Antibody mutations against an ESAT-6-like protein

The target is an ESAT-6-like protein from Rhodococcus sp. EPR-157, possibly just one domain of it. The binding site runs along its helices and mixes hydrophobic side chains with polar and charged ones. The binder is an antibody Fv, made of heavy-chain and light-chain variable domains.

Target sequence: MGEFAVELTDIENLVVRLRDMIDAVDRIVSELDSVASAVLSQWTGSAADAYAAAHADWLTSAHDLTVEITNVRIRAQQAQSSYVDSISTNLKMLGRI

Starting design: VH: EVQLLESGGDLIQPGGSLRLSCAASGVTLRISFMSWVRQAPGKGLEWVSIIYPSGTTYYADSVKGRFTISRDNSKNTLYLQMHSLRAEDTAVYYCARVGIRPYMDVWGKGTTVTVSS VL: DIVMTQSPSFLSASVGDRVTITCRASQGILDYLAWYQQKPGKAPKLLIQAASKLQSGVPSRFSGSGSGTEFTLTISSLQPEDFATYYCQQSLIIPATFGQGTKVEIK

The predicted pose of the binder on its target:
Amino acid sequence: MGEFAVELTDIENLVVRLRDMIDAVDRIVSELDSVASAVLSQWTGSAADAYAAAHADWLTSAHDLTVEITNVRIRAQQAQSSYVDSISTNLKMLGRI
Amino acid sequence: EVQLLESGGDLIQPGGSLRLSCAASGVTLRISFMSWVRQAPGKGLEWVSIIYPSGTTYYADSVKGRFTISRDNSKNTLYLQMHSLRAEDTAVYYCARVGIRPYMDVWGKGTTVTVSS
Amino acid sequence: DIVMTQSPSFLSASVGDRVTITCRASQGILDYLAWYQQKPGKAPKLLIQAASKLQSGVPSRFSGSGSGTEFTLTISSLQPEDFATYYCQQSLIIPATFGQGTKVEIK
Repeated sequence: MGEFAVELTDIENLVVRLRDMIDAVDRIVSELDSVASAVLSQWTGSAADAYAAAHADWLTSAHDLTVEITNVRIRAQQAQSSYVDSISTNLKMLGRI
Repeated sequence: EVQLLESGGDLIQPGGSLRLSCAASGVTLRISFMSWVRQAPGKGLEWVSIIYPSGTTYYADSVKGRFTISRDNSKNTLYLQMHSLRAEDTAVYYCARVGIRPYMDVWGKGTTVTVSS
Repeated sequence: DIVMTQSPSFLSASVGDRVTITCRASQGILDYLAWYQQKPGKAPKLLIQAASKLQSGVPSRFSGSGSGTEFTLTISSLQPEDFATYYCQQSLIIPATFGQGTKVEIK
């Protein structure tokens, strides 16, 4: 009764919060990429290469995070149905990294 | 500020090979997601390939096994190596930067590949 | 592959009209939809990402809405410079796929 209504509202709020998390990750990545690009444009050598590799690894982790958040969004947004399993197993663009 | 400039498009016979280049400025490709998208004359857009900062690559089924996406980090240049070209590969080829919430937020001007006998 | 279907394929409208373009996905894609504008002889330009998030520098007369399988691009008051072809694109599943395009003509 009231539990079902509260659960649906909580699920809707969760989906919004998860979208906001992805937006925040996107903003942070954009800012860091801008700074990293500026630094790497004038910095060369083995230390610069190590930094670029570390930054690329961090981007991979950020991408993995957005994939996991997206999987949670899909499950939260849909009822317990076959769509959840089908969609979450085919998220190739978002990074099976 | 970010600019992408493609080159290497040409008229070529079926079965031939070409390498397209995309020179980037204002962005460092070794820390970027980069994609190729093509547009056949009078047709819509078709995604071709993507390369991740890690070096992981993905291809459309229509080009898999014939095309290779790569980059030279020292030249800040993206490449598309094309082999076994077919008439249906005729298109304007664009390089694009892809955001983490994947969308193509910067596009090059395009380079034209014509495959004709 | 997720098929993206736009309607209409062509539309003709007057300056000042409200124009609506629809994009349908063959399966649910959440809000992983972008809208692009392409003028003749030019590269596409990103207008909207995440179904409704307007890109910097894009006029406020453009707006996007929708989630799941149905999406709309709206131009609240059509301007002469809005003569172009518009594409939707899903980016949830590889391969990324585009709608067939909607050509907007000013009449």

Residues are numbered sequentially along each chain, without an antibody numbering scheme. All structures here are computer models, and all outcomes are predictions from scoring them, not measurements. Each trial is compared with the baseline, the best design so far. Mutations are always in the antibody, and the residues they contact belong to the target.

Trial 1. Heavy-chain Pro102Leu replaces a CDR-H3 proline that has no lasting target contact. The variant ranks about level with the baseline and is set aside. Leucine finds no steady partner either, although the pose shifts and heavy-chain Tyr52 and the backbone of heavy-chain Ile100 gain hydrogen bonds to His63.

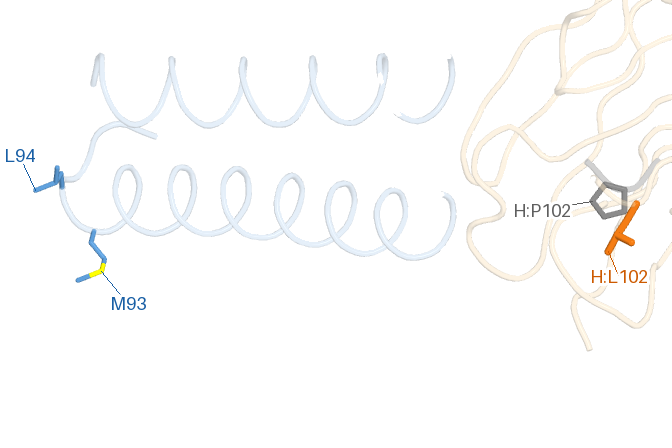
Heavy-chain Pro102Leu near target Met93 and Leu94, with the old side chain gray, the new one orange and target residues blue. Dashes in these pictures mark polar contacts in a single prediction; a bond that most other predictions lack is treated as absent in the text.

Trial 2. Light-chain Tyr32Phe, Ser91Asn and Ala96Leu come together. Only Tyr32 contacts the target, packing against Thr70 and hydrogen bonding to it. Predicted binding is essentially unchanged, and the baseline stays. Phenylalanine keeps the packing without the hydroxyl, while heavy-chain Tyr103 reaches Asp26 and light-chain Asp31 meets Arg19. The hydrogen bond may be dispensable, or offset by these gains.

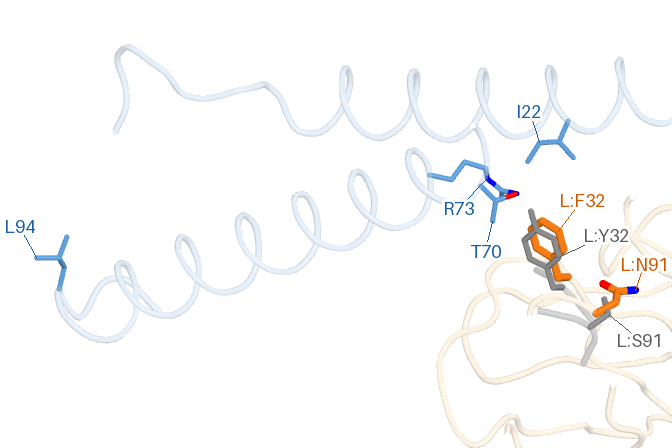
Light-chain Tyr32Phe and Ser91Asn with target Ile22, Thr70, Arg73 and Leu94.

Trial 3. Heavy-chain Tyr52Asn accompanies light-chain Leu30Tyr, Asp31Glu and Ile94Val. Tyr52 rests on His63, Gly95 and Ile97, Leu30 lies against Ile74 and Gln77, Asp31 forms a salt bridge with Arg73, and Ile94 has no steady partner. The variant underperforms in silico and is dropped. Its pose is too uncertain to read, though losing the ring at position 52 or crowding position 30 could contribute.

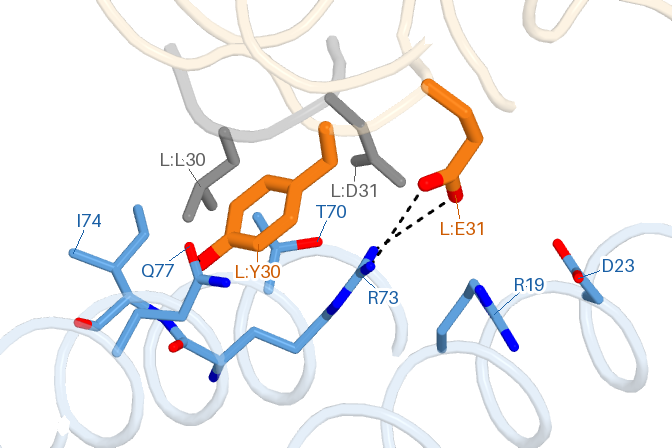
Light-chain Leu30Tyr and Asp31Glu with target Arg19, Thr70, Arg73, Ile74 and Gln77.

Trial 4. Light-chain Ile93Glu puts a charge where isoleucine only grazes Asn90 and Met93. The ranking hardly moves, so the baseline stands. Glutamate makes no lasting contact, suggesting a peripheral position. Elsewhere, light-chain Lys53 loses its salt bridge to Asp23, and heavy-chain Arg101 approaches the similarly charged Arg19.

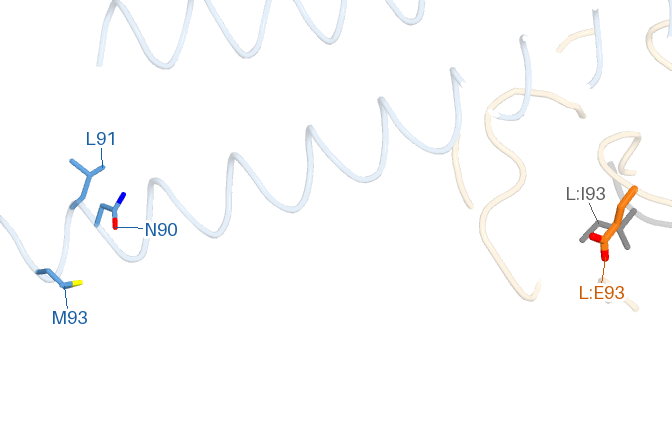
Light-chain Ile93Glu with target Asn90, Leu91 and Met93.

Trial 5. The mutations are heavy-chain Ser54Thr and Arg101Ser with light-chain Asp31Ile and Leu92Val. Ser54 brushes Thr60, Asp31 pairs with Arg73, and Leu92 packs against Leu91. Arg101 contacts Ile22 and pairs with Asp23, while lying near the positive Arg73. This is a far poorer predicted binder and is discarded. No reliable pose emerges, but removing salt-bridging residues from both chains is a plausible cost.

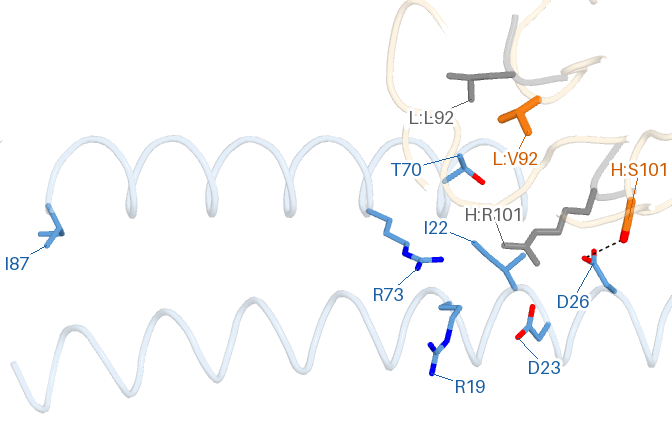
Heavy-chain Arg101Ser and light-chain Leu92Val with target Ile22, Asp23, Thr70 and Arg73.

Trial 6. Heavy-chain Phe33Pro, Ile100Val and Tyr103Ile join light-chain Tyr32Leu. Phe33 leans on His63, Ile100 covers Asp26, Val29, Ala62 and His63, Tyr32 binds Thr70, and Tyr103 has no steady contact. The variant ranks far lower and is not kept. The model cannot place it confidently. Smaller residues at positions 33 and 100 may leave the surface around His63 poorly covered.

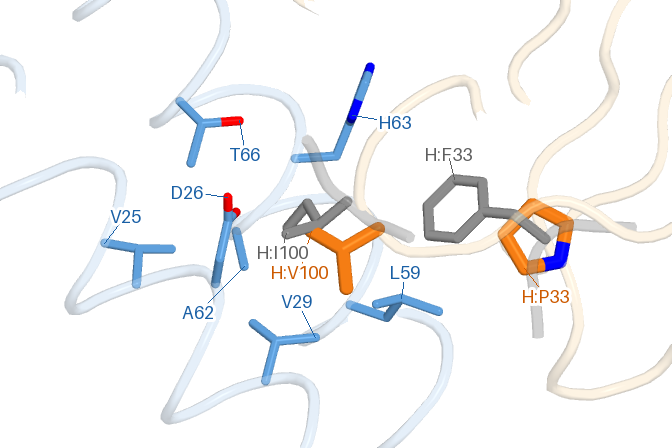
Heavy-chain Ile100Val and Phe33Pro with target Asp26, Val29, Ala62 and His63.

Trial 7. Heavy-chain Phe33Leu is paired with light-chain Asp31Ser and Ser91Asn. Phe33 contacts His63, Asp31 contacts Arg73, and Ser91 has no regular partner. The design is predicted to bind much worse and is dropped, with no dependable pose. Since Ser91Asn was tolerated in trial 2, suspicion falls on the lost ring, the lost charge or both.

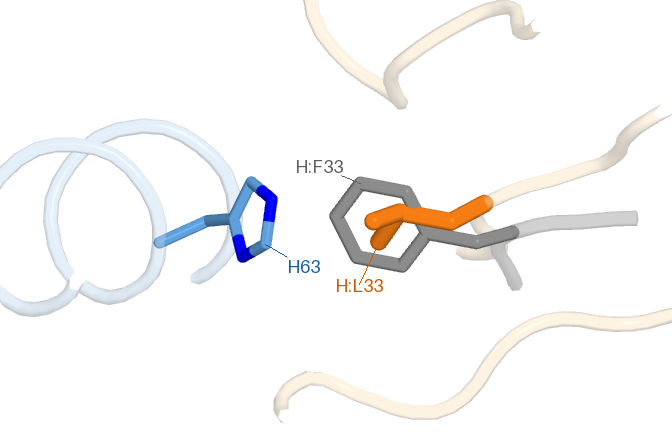
Heavy-chain Phe33Leu with target His63.

Trial 8. Heavy-chain Arg30Tyr and Phe33Glu come with light-chain Tyr32Ser. Arg30 forms a salt bridge with Asp49 and packs on Ala52, while Phe33 and Tyr32 lie against His63 and Thr70, respectively. The variant underperforms badly in silico, leaving the baseline in place. Its pose is unresolved. Giving up an ion pair along with aromatic packing probably removes too much support.

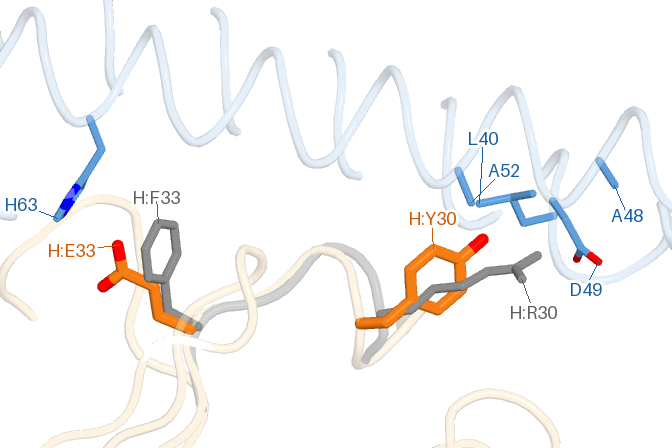
Heavy-chain Arg30Tyr and Phe33Glu, overlaid on the baseline pose, with target Asp49, Ala52 and His63.

Trial 9. Heavy-chain Thr28Ile and Ile100Tyr are combined with light-chain Asp31Glu. Thr28 packs against Ser37 and Leu40, with a backbone hydrogen bond to Ser37. Ile100 covers Asp26, Val29, Ala62 and His63, and Asp31 pairs with Arg73. The variant outperforms the baseline in silico, and all three mutations carry forward. Ile28 loses the hydrogen bond but extends its packing to Ser41. Tyr100 additionally reaches Val25 and hydrogen bonds to Thr66 and the Ala62 backbone. Glu31 keeps its salt bridge and touches Arg19. Larger side chains seem to cover more of the site, though none can be credited alone.

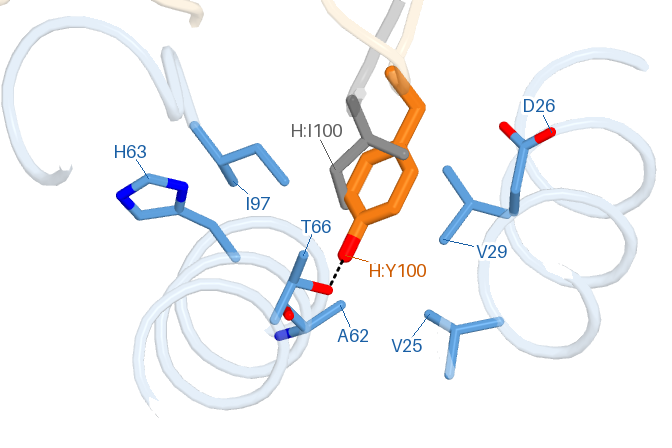
Heavy-chain Ile100Tyr with target Val25, Asp26, Val29, Ala62, His63 and Thr66.

Trial 10. Light-chain Tyr32Leu removes the ring and hydroxyl that engage Thr70. The variant ranks much like the baseline and is not adopted. Leucine only skims Thr70, while heavy-chain Phe33 regains contact with His63. This isolated mutation suggests that tyrosine is not essential here.

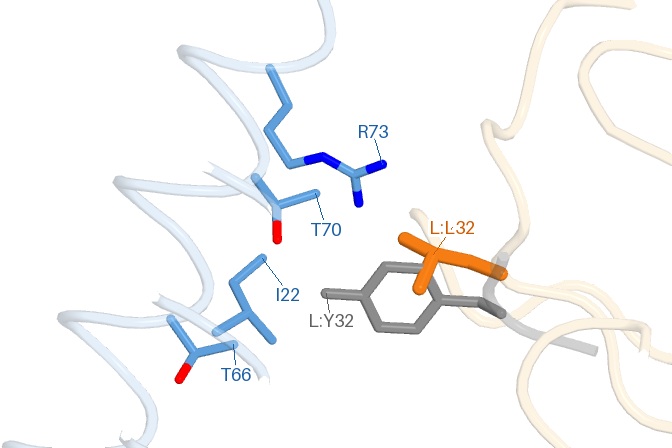
Light-chain Tyr32Leu with target Ile22, Thr66, Thr70 and Arg73.

Trial 11. Heavy-chain Ser54Asp and Tyr58Phe accompany light-chain Tyr32His and Leu92Ser. Neither heavy-chain residue has a steady contact, Tyr32 packs and hydrogen bonds with Thr70, and Leu92 grazes Thr70. The result is a better predicted binder and becomes the baseline. Asp54 packs against Thr60 and makes a backbone hydrogen bond to it, despite the negative Asp57 nearby. His32 keeps the Thr70 packing, Ser92 brushes Thr70 and Ile74, and Phe58 stays out of contact. In the heavy chain, Phe33 packs on Leu59 and His63, Tyr100 trades its Ala62 hydrogen bond for one to Asp26, and Arg101 switches from Asp23 to Asp26. The gain may reflect this broader resettling.

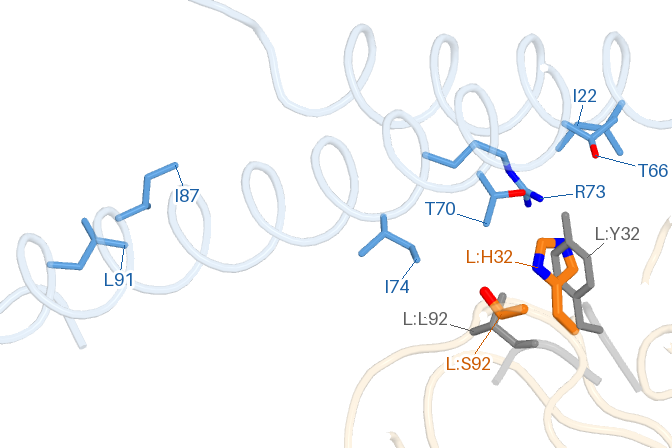
Light-chain Tyr32His and Leu92Ser with target Thr66, Thr70, Arg73 and Ile74.

Trial 12. Heavy-chain Tyr52Phe, Asp54Phe and Tyr100Asp are tested. Tyr52 packs on Thr60 and His63 and hydrogen bonds to the latter, and Asp54 engages Thr60. Tyr100 spans Val25, Asp26, Val29, Leu59, Ala62, His63 and Thr66. The variant ranks far lower and is discarded, without a trustworthy pose. Aspartate at position 100 would give up broad packing and bring negative charge near Asp26, a likely penalty.

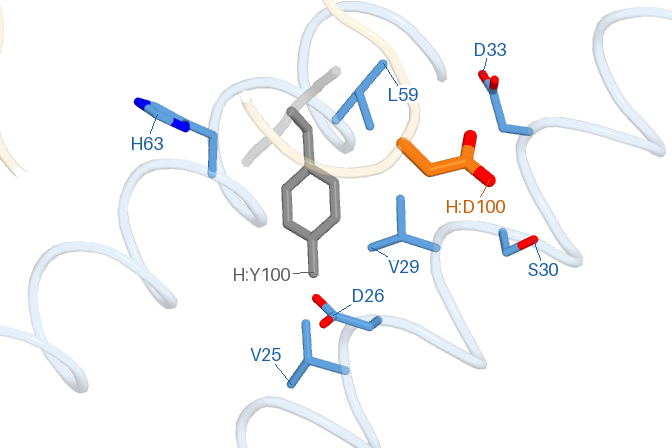
Heavy-chain Tyr100Asp, overlaid on the baseline pose, with target Val25, Asp26, Val29, Leu59 and His63.

Trial 13. Heavy-chain Phe33Asp and Tyr100Gly join light-chain Glu31Ser and Lys53Arg. Both rings contact Leu59 and His63, Glu31 touches Arg19 and pairs with Arg73, and Lys53 scarcely reaches Asp23. The variant is predicted to bind far worse, so the baseline holds. No convincing pose is found. Stripping out central rings and a salt bridge probably outweighs the conservative lysine substitution.

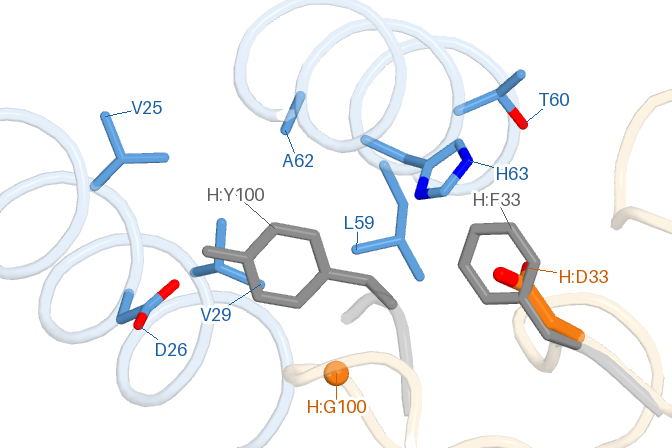
Heavy-chain Tyr100Gly and Phe33Asp, overlaid on the baseline pose, with target Asp26, Val29, Leu59 and His63.

Trial 14. The heavy chain receives Phe33Ile, Asp54Asn and Arg101His. Phe33 covers Leu59 and His63, Asp54 meets Thr60, and Arg101 pairs with Asp26 while packing on Thr66. This much poorer predicted binder is dropped, and its placement is uncertain. Histidine is shorter than arginine and mostly neutral, so it may not sustain the salt bridge. Isoleucine may also be a poor substitute for a flat ring.

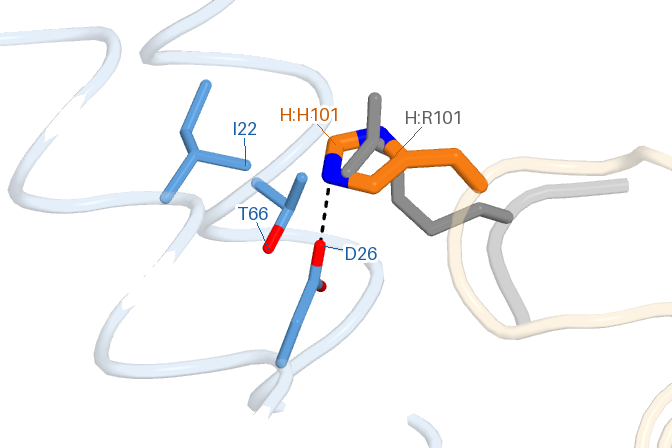
Heavy-chain Arg101His with target Ile22, Asp26 and Thr66.

Trial 15. Heavy-chain Ile28Thr and Tyr100Ile and light-chain Glu31Asp and His32Tyr restore starting residues. Ile28 packs on Ser37 and Leu40, Tyr100 spans the central patch, Glu31 contacts Arg19 and Arg73, and His32 rests on Thr70. The variant ranks far lower and is not retained. Thr28 hardly reaches its partners. Ile100 loses the packing on Leu59, Ala62, His63 and Thr66 and the hydrogen bonds to Asp26, and heavy-chain Arg101 leaves Thr66 and regains Asp23. Meanwhile, Asp31 pairs with both arginines and Tyr32 recovers its hydrogen bond, so the heavy-chain losses are the likelier cause.

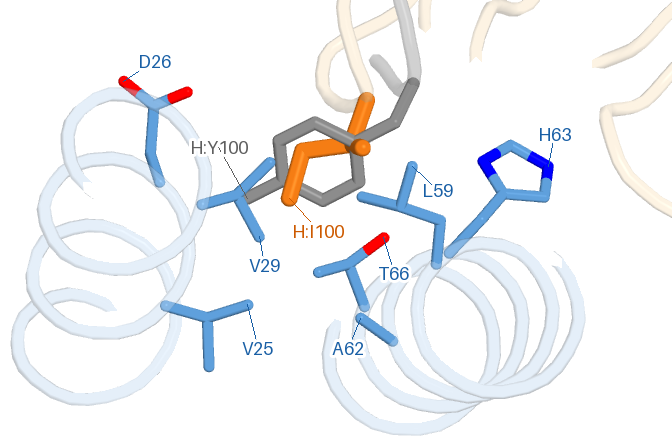
Heavy-chain Tyr100Ile with target Val25, Asp26, Val29, Leu59, Ala62, His63 and Thr66.

Trial 16. Heavy-chain Phe33Leu, Tyr52Gly and Tyr100Asn replace aromatic residues that all contact His63. The design underperforms heavily in silico and is set aside. With no credible pose, their separate effects are unknown, but the smaller replacements probably cannot enclose the histidine as the rings do.

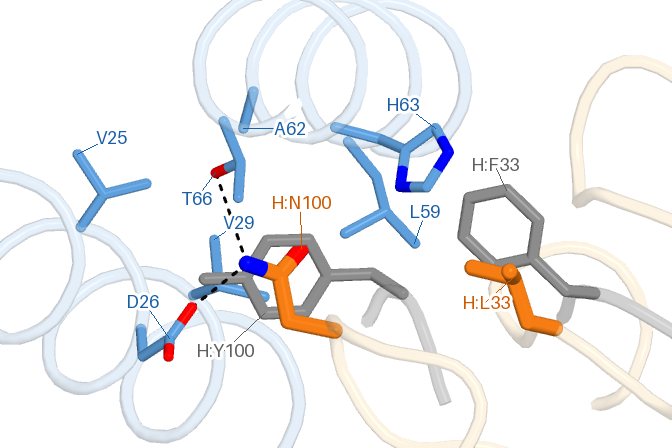
Heavy-chain Tyr100Asn and Phe33Leu with target Asp26, Val29, Leu59 and His63.

Trial 17. The heavy-chain mutations are Arg30Lys, Asp54Glu, Tyr100Glu and Arg101Leu. Arg30 pairs with Asp49, Asp54 contacts Thr60, and both Tyr100 and Arg101 engage Asp26 and Thr66. The variant is predicted to bind much worse and is discarded, with its pose in doubt. The first two mutations preserve charge. The others add an acid and remove a base beside Asp26, which probably makes them the more disruptive pair.

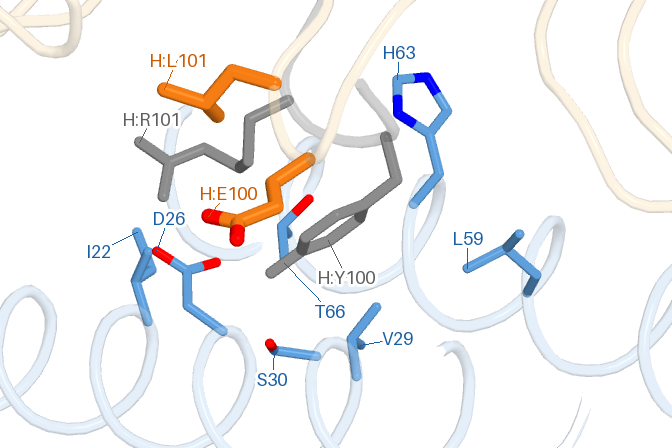
Heavy-chain Tyr100Glu and Arg101Leu, overlaid on the baseline pose, with target Asp26, Val29, His63 and Thr66.

Trial 18. Heavy-chain Pro102Leu is applied to the current baseline, where the proline just brushes His63. The variant ranks higher and is kept. Leucine packs against His63, and this mutation alone accounts for the gain. It made little difference in trial 1, so the intervening mutations have probably positioned the loop where leucine can reach the histidine.

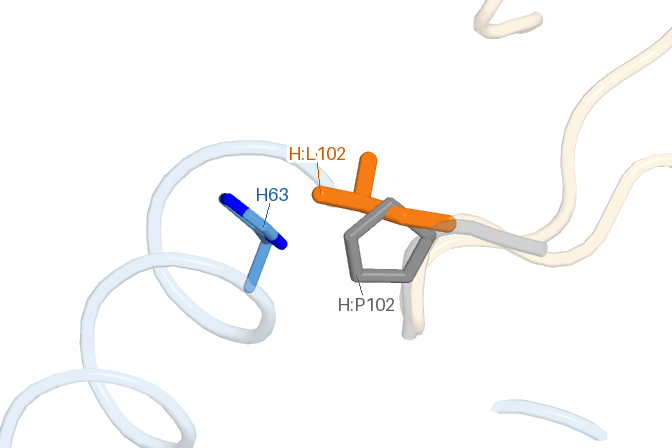
Heavy-chain Pro102Leu with target His63.

The best design is the one from trial 18. It is a far better predicted binder than the start, with moderate confidence in the modelled interface. It carries heavy-chain Thr28Ile, Ser54Asp, Tyr58Phe, Ile100Tyr and Pro102Leu, and light-chain Asp31Glu, Tyr32His and Leu92Ser.

Final design: VH: EVQLLESGGDLIQPGGSLRLSCAASGVILRISFMSWVRQAPGKGLEWVSIIYPDGTTFYADSVKGRFTISRDNSKNTLYLQMHSLRAEDTAVYYCARVGYRLYMDVWGKGTTVTVSS VL: DIVMTQSPSFLSASVGDRVTITCRASQGILEHLAWYQQKPGKAPKLLIQAASKLQSGVPSRFSGSGSGTEFTLTISSLQPEDFATYYCQQSSIIPATFGQGTKVEIK

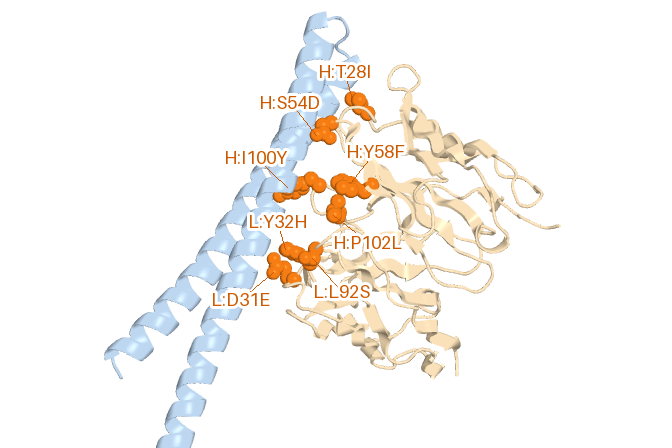
The final complex, with the target pale blue, the binder pale orange and side chains that differ from the start shown as orange spheres.

The predictions favor a binder that surrounds target His63 with large side chains: aromatic rings at heavy-chain positions 33, 52 and 100, and leucine at 102 in this setting. Tyrosine suits position 100, where it can cover Val25, Val29, Leu59 and Ala62 while hydrogen bonding to Asp26. Heavy-chain Ile28 and Ile31 add hydrophobic packing around Leu40, and heavy-chain Asp54 contacts Thr60, although its charge is not shown to help.

Around this core, the models favor complementary charges: arginines at heavy-chain positions 30 and 101 for Asp49 and Asp26, and an acid at light-chain position 31 for Arg19 and Arg73. Light-chain Leu30 packs near Ile74, while light-chain positions 32 and 93 appear tolerant of some substitution.

The predictions argue against replacing the central rings, putting a small or acidic residue at heavy-chain position 100, or removing the charges behind these salt bridges. Those warnings come from combined mutations, mostly without reliable poses, so they apply more firmly to the overall pattern than to any single residue.